# A nanobody against a NIPSNAP family protein

The target is a NIPSNAP family containing protein from an Acidimicrobiia bacterium.

Target sequence, possibly a single domain: MTAQLRIYDIEEGKLEEFARLVSDHVIPPRLQYGFEIVGTWTIPANNQYCWIVSYEGPLSWEEAVERYYNSPERRNIAFDPDKYITKADLRQLEPI

Starting nanobody, numbered sequentially along the chain: QVQLVETGGGLVQPGGSLRLSCAASGFTLVEYYTGWARQVPGKGLEWVSYIDYSGDTYYQDSVKGRFTISRDNAKSTVYLQMNSLKPEDTAVYYCATSPTKRIFDGDNASWGQGTQVTVSS

The two are predicted to dock like this:
């Protein structure tokens, strides 16, 4: 079981729009490819979007992520997250 | 704790080849943009090549067709194969990585120490 914390700084004024686009376009392919979404949050004081993604399938984290990013469902999403994200922090989480 | 270590630089004659390696640790390559920039003495930094999440590759026009970037996820290493080298390719080559597309001009990038490439008769 592997989980990852993802924290993004978002372009000013775009936080709510980004959250909706992630929900509509990014989360469904994540679920389809065997990931679970532990939660999604905004941190409005910092203009940040935060989410935790986990995986318990048979692949390693790297193999699962590689399969996901090469998938037609992810490659063809109807928006470009990189136009919204100004900074990102990705951290692997260790269970207690 | 993102760390990048470049190797493979050296002195080579025009028309020769070198292969640069960038060994990565502290992150998963397939979740980052990783690539190469170079700095000619007395000039600014210019991007050379990068590879995205899906493994798609991108090149500056001046190196297109001569340089090939590749990624070995099992070894956590990114390579730059440089063929048909010219004196104008002489530079310090830096590996850089970022979780965002702004690898070379964003405030989120991590950089290696650099490796010298010299193309000279």
């Amino acid at each position: 079981m592997t989980a990852q914390l993802r924290i993004y700084d978002i372009e000013e004024g775009k936080l709510e729009e980004f959250a909706r686009l992630v929900s509509d376009h990014v989360i469904p392919p994540r679920l389809q490819y065997g990931f679970e979404i532990v939660g999604t949050w905004t941190i409005p004081a910092n203009n940040q979007y935060c989410w935790i993604v986990s995986y318990e399938g048979p692949l390693s984290w790297e193999e699962a992520v590689e399969r996901y990013y090469n998938s037609p469902e992810r490659r063809n999403i109807a928006f470009d997250p990189d136009k919204y994200i100004t900074k990102a922090d990705l951290r692997q989480l260790e269970p207690i | 704790q993102v760390q990048l270590v470049e190797t493979g630089g050296g002195l080579v004659q025009p028309g020769g080849s070198l292969r640069l390696s960038c060994a990565a640790s502290g992150f998963t390559l397939v979740e980052y943009y990783t690539g190469w920039a170079r700095q000619v003495p007395g000039k600014g930094l210019e991007w050379v090549s990068y590879i995205d999440y899906s493994g798609d590759t991108y090149y500056q026009d001046s190196v297109k067709g001569r340089f090939t970037i590749s990624r070995d996820n099992a070894k956590s290493t990114v390579y730059l194969q440089m063929n048909s080298l010219k004196p104008e390719d002489t530079a310090v080559y830096y590996c850089a990585t970022s979780p965002t597309k702004r690898i070379f001009d964003g405030d989120n990038a991590s950089w290696g120490q650099g490796t010298q490439v010299t193309v000279s008769s």

Every structure and effect we discuss is a prediction, and none rests on a binding measurement.

## The CDRs across the helices and strands

Our first trial, E31H/Y53W/D56G, is predicted to be strongly deleterious. In the parent, here the starting nanobody, E31 of CDR1 forms a salt bridge with target R6, hydrogen-bonds to Q4 and W61, and touches V65. In CDR2, Y53 lies against target Y69, and D56 pairs with R75. The variant has no reliable pose. Removing these negative charges may matter, but we cannot separate that from the bulkier ring at 53.

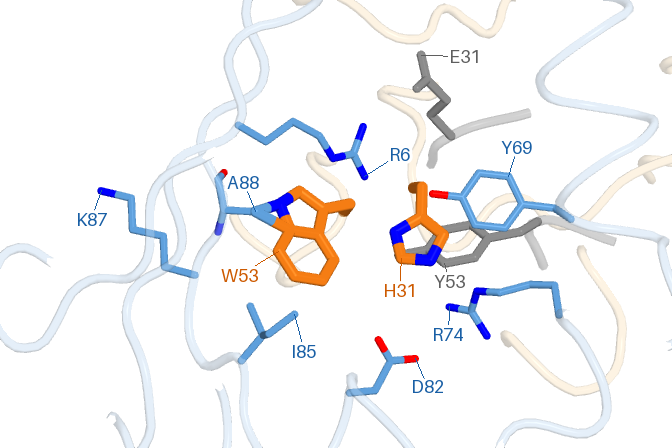
E31H and Y53W near target R6, Y69 and R74, with old side chains gray, new ones orange and target residues blue. These views use one predicted model apiece and draw its polar contacts as dashes; the text counts only contacts that most of the models share.

Next comes Y32G/Y33F/P99A, also predicted to be highly deleterious. In CDR1, Y32 only grazes target L90, while Y33 rests on D82 and hydrogen-bonds to it. P99 of CDR3 meets target A88 and L90. Phenylalanine lacks the hydroxyl for that bond, and glycine could loosen the loop, but the variant's placement is too uncertain to check either idea.

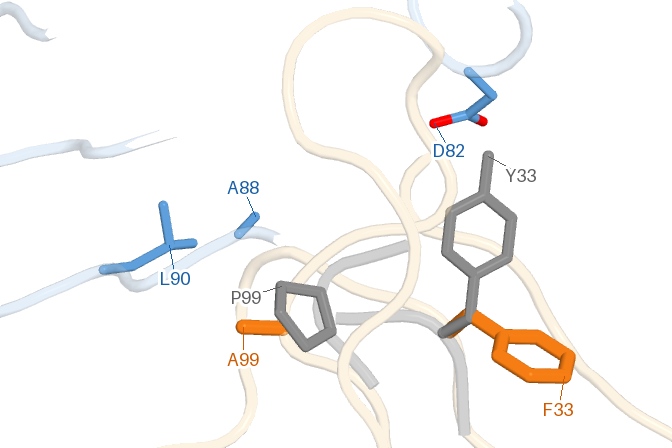
P99A and Y33F near target D82, A88 and L90, with the variant laid onto the parent's pose.

For Y32T/Y53F/S54G, the prediction is again sharply deleterious, with no dependable complex. These mutations shrink residue 32, take the hydroxyl from the ring facing target Y69, and remove the CDR2 serine that hydrogen-bonds to Y69's backbone. Any of them could contribute.

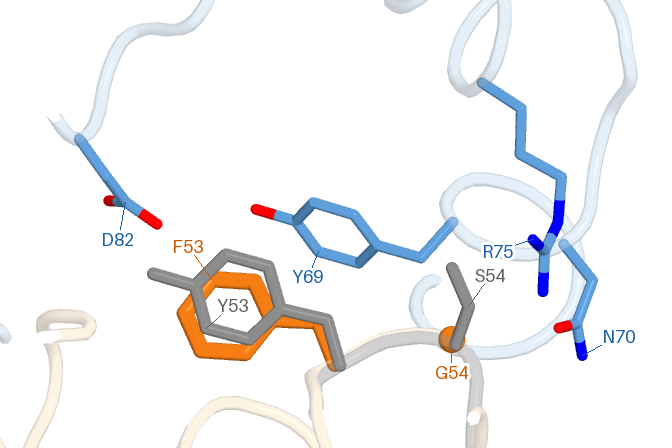
S54G and Y53F near target Y69, N70 and R75.

E31G/N108V is predicted to be deleterious. Glycine gives up the polar bonds to target Q4, R6 and W61, and merely brushes V65 and Y69. In CDR3, N108 touches target K87 and hydrogen-bonds to the backbone of A88, whereas valine finds no lasting partner. Binder V30, R102 and D107 pick up contacts with target E62, T86 and K87, respectively, which apparently do not compensate.

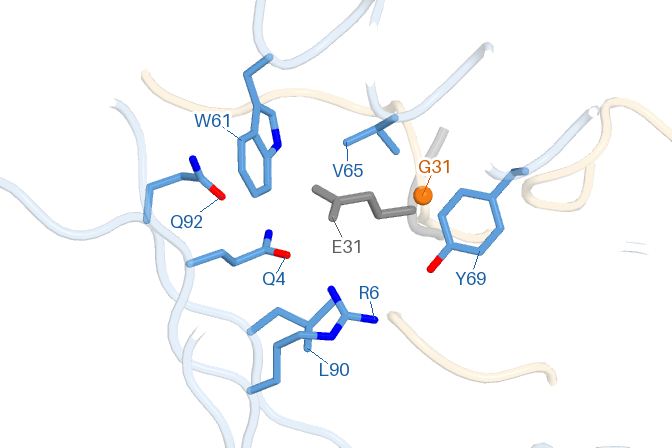
E31G among target Q4, R6, W61, V65 and Y69.

Now take a single mutation in CDR3, T100N. It is predicted to be severely deleterious. The parent's threonine sits against target K87, on a strand, and with asparagine the nanobody has no convincing pose. Perhaps the longer, more polar side chain fits poorly here, though the contacts do not establish why.

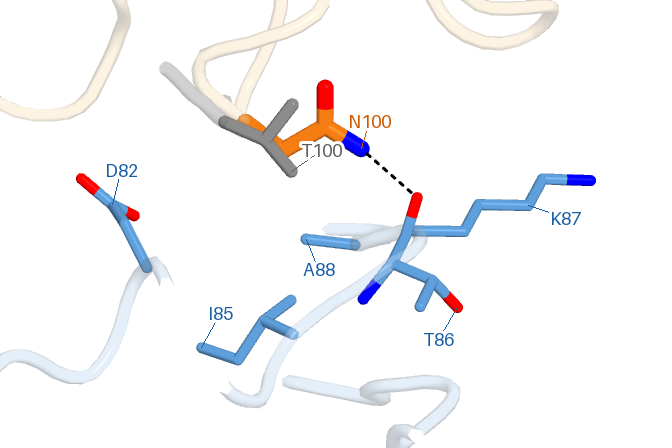
T100N beside target T86, K87 and A88.

The combination E31M/Y53F/N108D proves strongly deleterious in the prediction, and its binding mode is unresolved. Methionine cannot replace the salt bridge to target R6. Meanwhile the ring beside Y69 loses its hydroxyl, and aspartate lacks the amide with which N108 can donate a hydrogen bond to A88's backbone. We cannot apportion the loss among them.

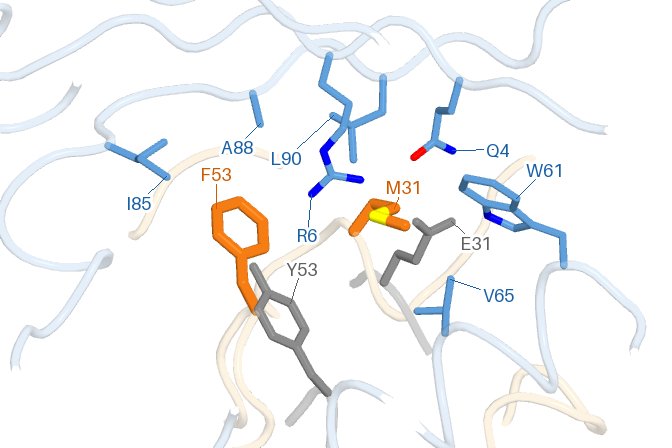
E31M and Y53F, with target Q4, R6, W61 and V65 among the residues drawn.

T28I/Y53V is predicted to be beneficial. In CDR1, T28 touches only target E62, while isoleucine also reaches W61 and Q92. Valine at 53 still meets Y69, so that contact does not need an aromatic ring. The extra nonpolar surface at 28 is a plausible explanation, although neither mutation is tested alone. Both go forward in the new parent.

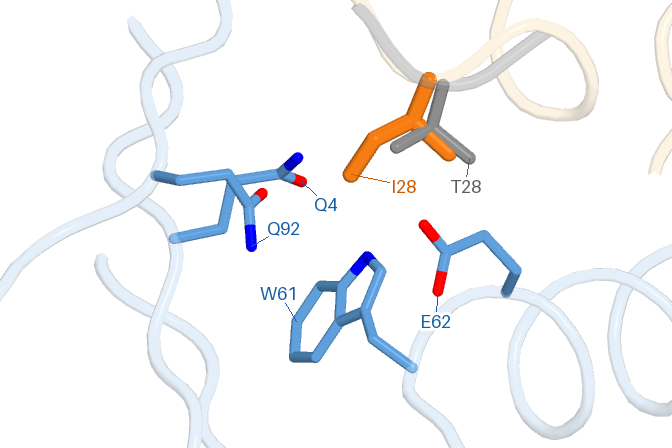
T28I beside target W61, E62 and Q92.

## The target's strands and their neighbors

On this parent, N108L is predicted to be very deleterious. Leucine still lies against target K87, but the hydrogen bond to the backbone of A88 is gone. Because the mutation stands alone, we can infer that this design prefers a polar amide here to a hydrophobic group of similar size.

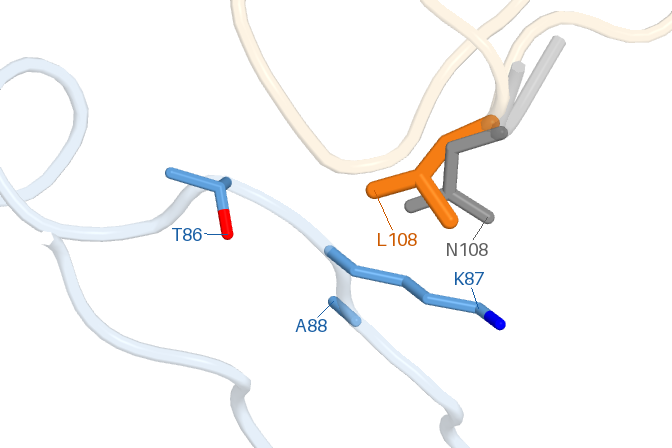
N108L next to target T86, K87 and A88.

With E31Y/N108D, the predicted effect is heavily deleterious, and no trustworthy pose emerges. Tyrosine puts a large, uncharged ring where glutamate pairs with target R6. Aspartate at 108 might seem a match for target K87, but it is a poor donor for a backbone hydrogen bond. Either change could be responsible.

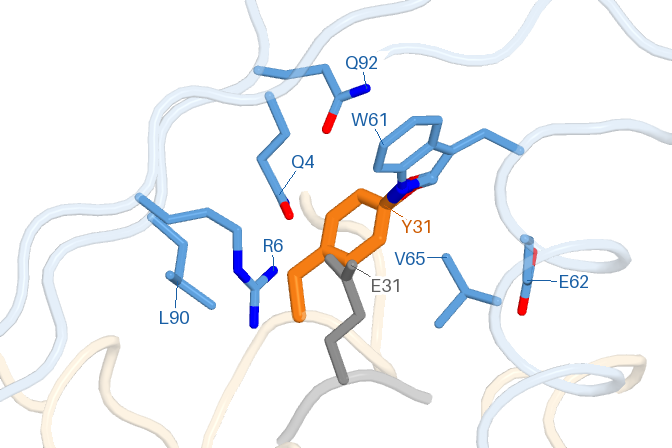
E31Y among target Q4, R6, W61 and V65.

D52N/P99A/K101P is predicted to be beneficial. In CDR2, D52 has no persistent target contact, and asparagine just reaches target D82. In CDR3, alanine at 99 keeps the contacts with A88 and L90, while proline at 101 retains D82 and adds I85. Removing a negative charge near D82 may help, as may stiffening the loop at 101, but the credit belongs to the set.

The neighbors adjust too. Binder T100 and R102 gain hydrogen bonds to the backbones of target A88 and K83, respectively, and framework N73 settles against E66. Binder I28 leaves W61, and N108 loses its close contact with K87 and its bond to A88. The three mutations join the parent. Notice also that P99A, seen earlier alongside Y32G/Y33F, can be part of an improvement.

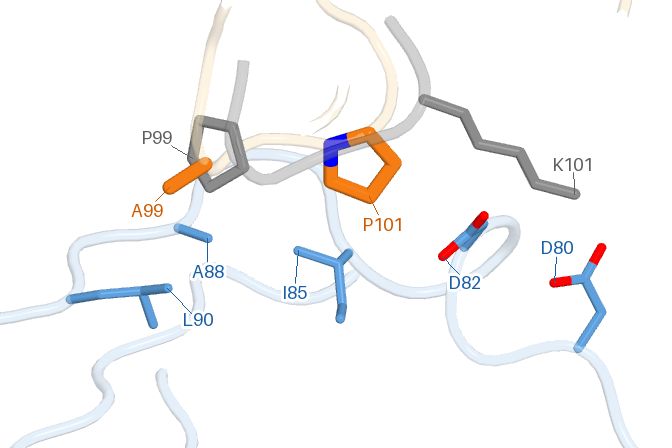
K101P and P99A near target D82, I85, A88 and L90.

What about E31D? The prediction is neutral. Aspartate preserves the salt bridge to target R6 and the hydrogen bonds to Q4 and W61, while trading V65 for L90. Elsewhere, binder I28 touches W61 and V30 touches E62, as N73 eases away from E66. This suggests that the carboxylate matters more than the length of the side chain. The parent keeps E31.

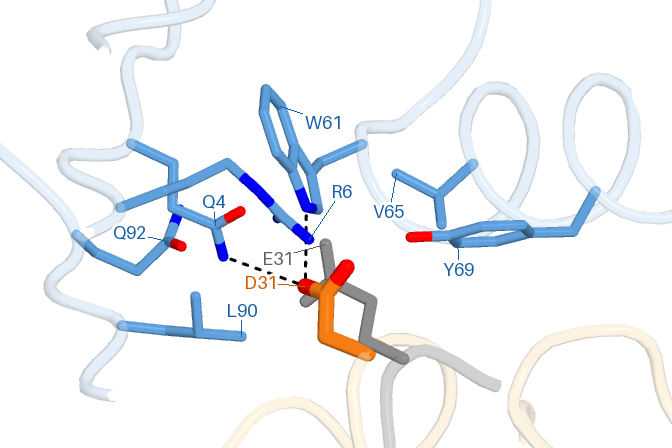
E31D among target Q4, R6, W61 and L90.

Y32L/R102H is predicted to be markedly deleterious, leaving the complex poorly defined. In the parent, R102 of CDR3 forms a salt bridge with E11, in a target loop, and hydrogen-bonds to the backbone of K83. Histidine is shorter and mostly uncharged, so it is unlikely to do both. Y32 hardly meets target L90, but may support its own loop. We cannot tell which loss dominates.

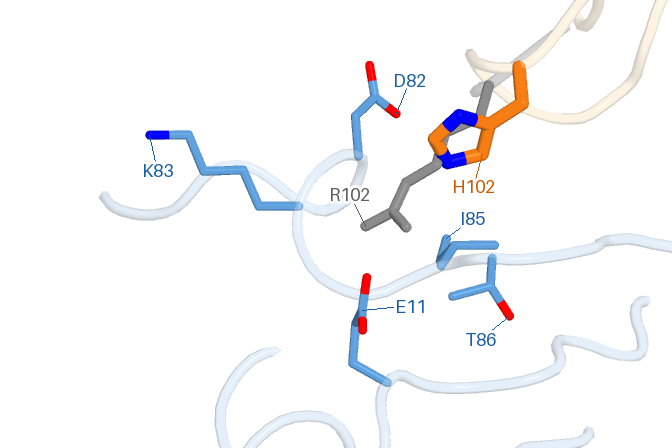
R102H near target E11, D82 and K83.

T100A comes out neutral in the prediction. Alanine loses the hydrogen bond to target A88's backbone but nestles against K87 and A88. Binder N108 gains a bond to the backbone of T86, and I28 touches W61, which may offset the loss. Together with T100N, tried on an earlier parent, this hints that compactness matters more than the hydroxyl. T100 stays.

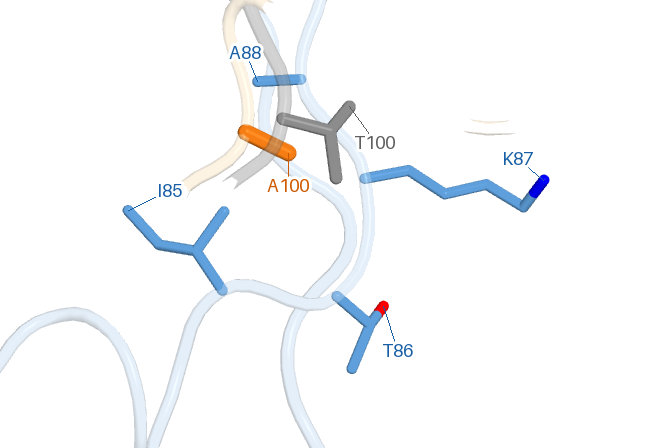
T100A against target K87 and A88.

For E31L/N108Q, we get a strongly deleterious prediction and no credible pose. Leucine can supply none of E31's polar bonds to target Q4, R6 and W61. By now N108 only skims T86 and K87, so the lost carboxylate is the likelier cause, although the longer glutamine could also interfere.

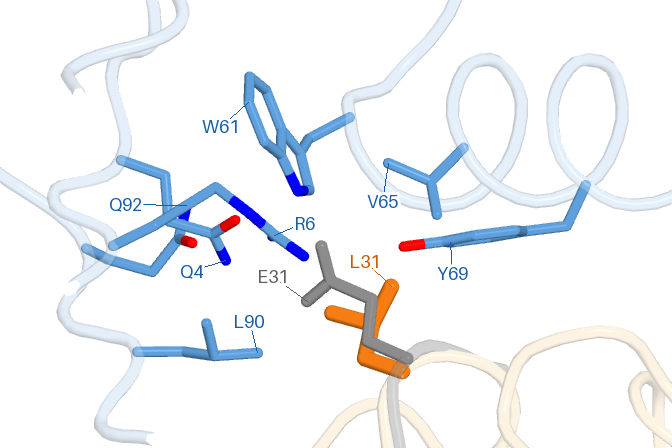
E31L near target Q4, R6 and W61, with the variant laid onto the parent's pose.

## CDR2 and the helical surface

N52L is predicted to be deleterious. The faint contact with target D82 disappears, as does binder R102's hydrogen bond to the backbone of K83, though I28 regains W61. A neutral polar group seems to suit this spot better than leucine, possibly by helping to position its neighbors. The parent retains N52.

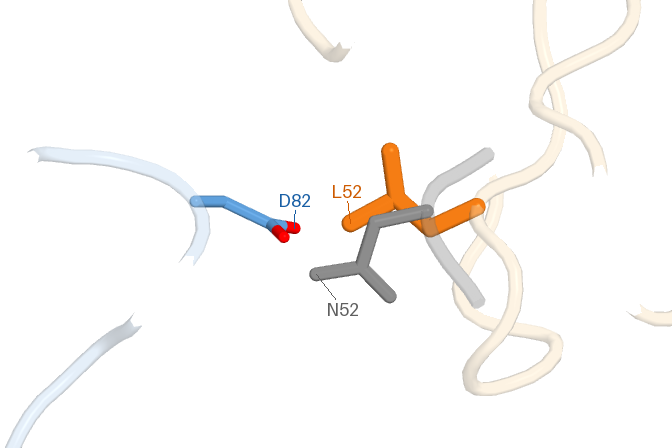
N52L near target D82.

S54I is predicted to be beneficial. In the current parent, S54 touches target R75 and shares a backbone hydrogen bond with it. Isoleucine keeps both interactions and extends to R74. Arginine has a long hydrocarbon stem beneath its charged tip, which probably gives the larger nonpolar side chain a surface to lie on. We keep this mutation.

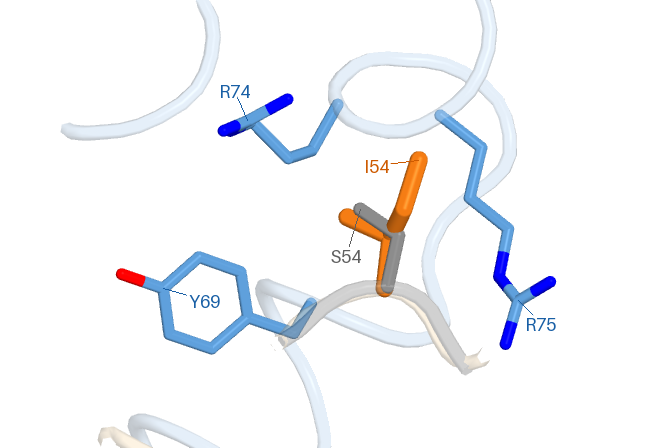
S54I near target Y69, R74 and R75.

## The whole interface

The best design overall is T28I/D52N/Y53V/S54I/P99A/K101P. It is predicted to be far better than the starting nanobody, and its interface is modelled with confidence.

Its sequence is: QVQLVETGGGLVQPGGSLRLSCAASGFILVEYYTGWARQVPGKGLEWVSYINVIGDTYYQDSVKGRFTISRDNAKSTVYLQMNSLKPEDTAVYYCATSATPRIFDGDNASWGQGTQVTVSS

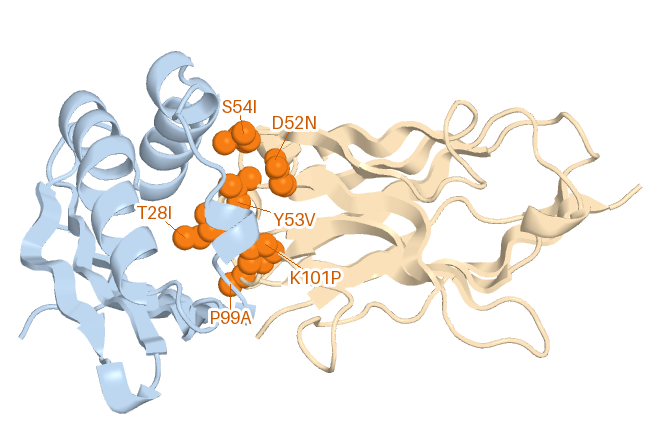
The final complex, with the target pale blue, the nanobody pale orange and the side chains that differ from the start as orange spheres.

So what does this target want? In CDR1, the predictions favor a carboxylate at binder position 31, glutamate or aspartate, facing target Q4, R6 and W61. Every variant without it fares worse, although each also carries other mutations. Around it, binder I28 and V30 offer nonpolar surface to the helix bearing E62, V65 and E66, and framework N73 hydrogen-bonds to E66. Binder Y33 supplies a hydrogen bond to target D82. Both it and Y32 are prudent to keep, though neither is changed in isolation.

In CDR2, the predictions favor asparagine over leucine at 52, accept valine at 53 against target Y69, and prefer isoleucine to serine at 54 against R74 and R75.

In CDR3, the favored arrangement has alanine at 99 against target A88 and L90, a compact threonine or alanine at 100, and proline at 101 against D82 and I85. Binder R102 reaches target E11 and the backbone of K83, while D107 forms a salt bridge and N108 a hydrogen bond with K87.

The single mutations argue against asparagine at 100 and leucine at 52 or 108, each on the parent where it is tried. The combinations also caution against losing the charge at 31 or 102. Overall, the predictions favor keeping these polar anchors and adding modest nonpolar contact beside them.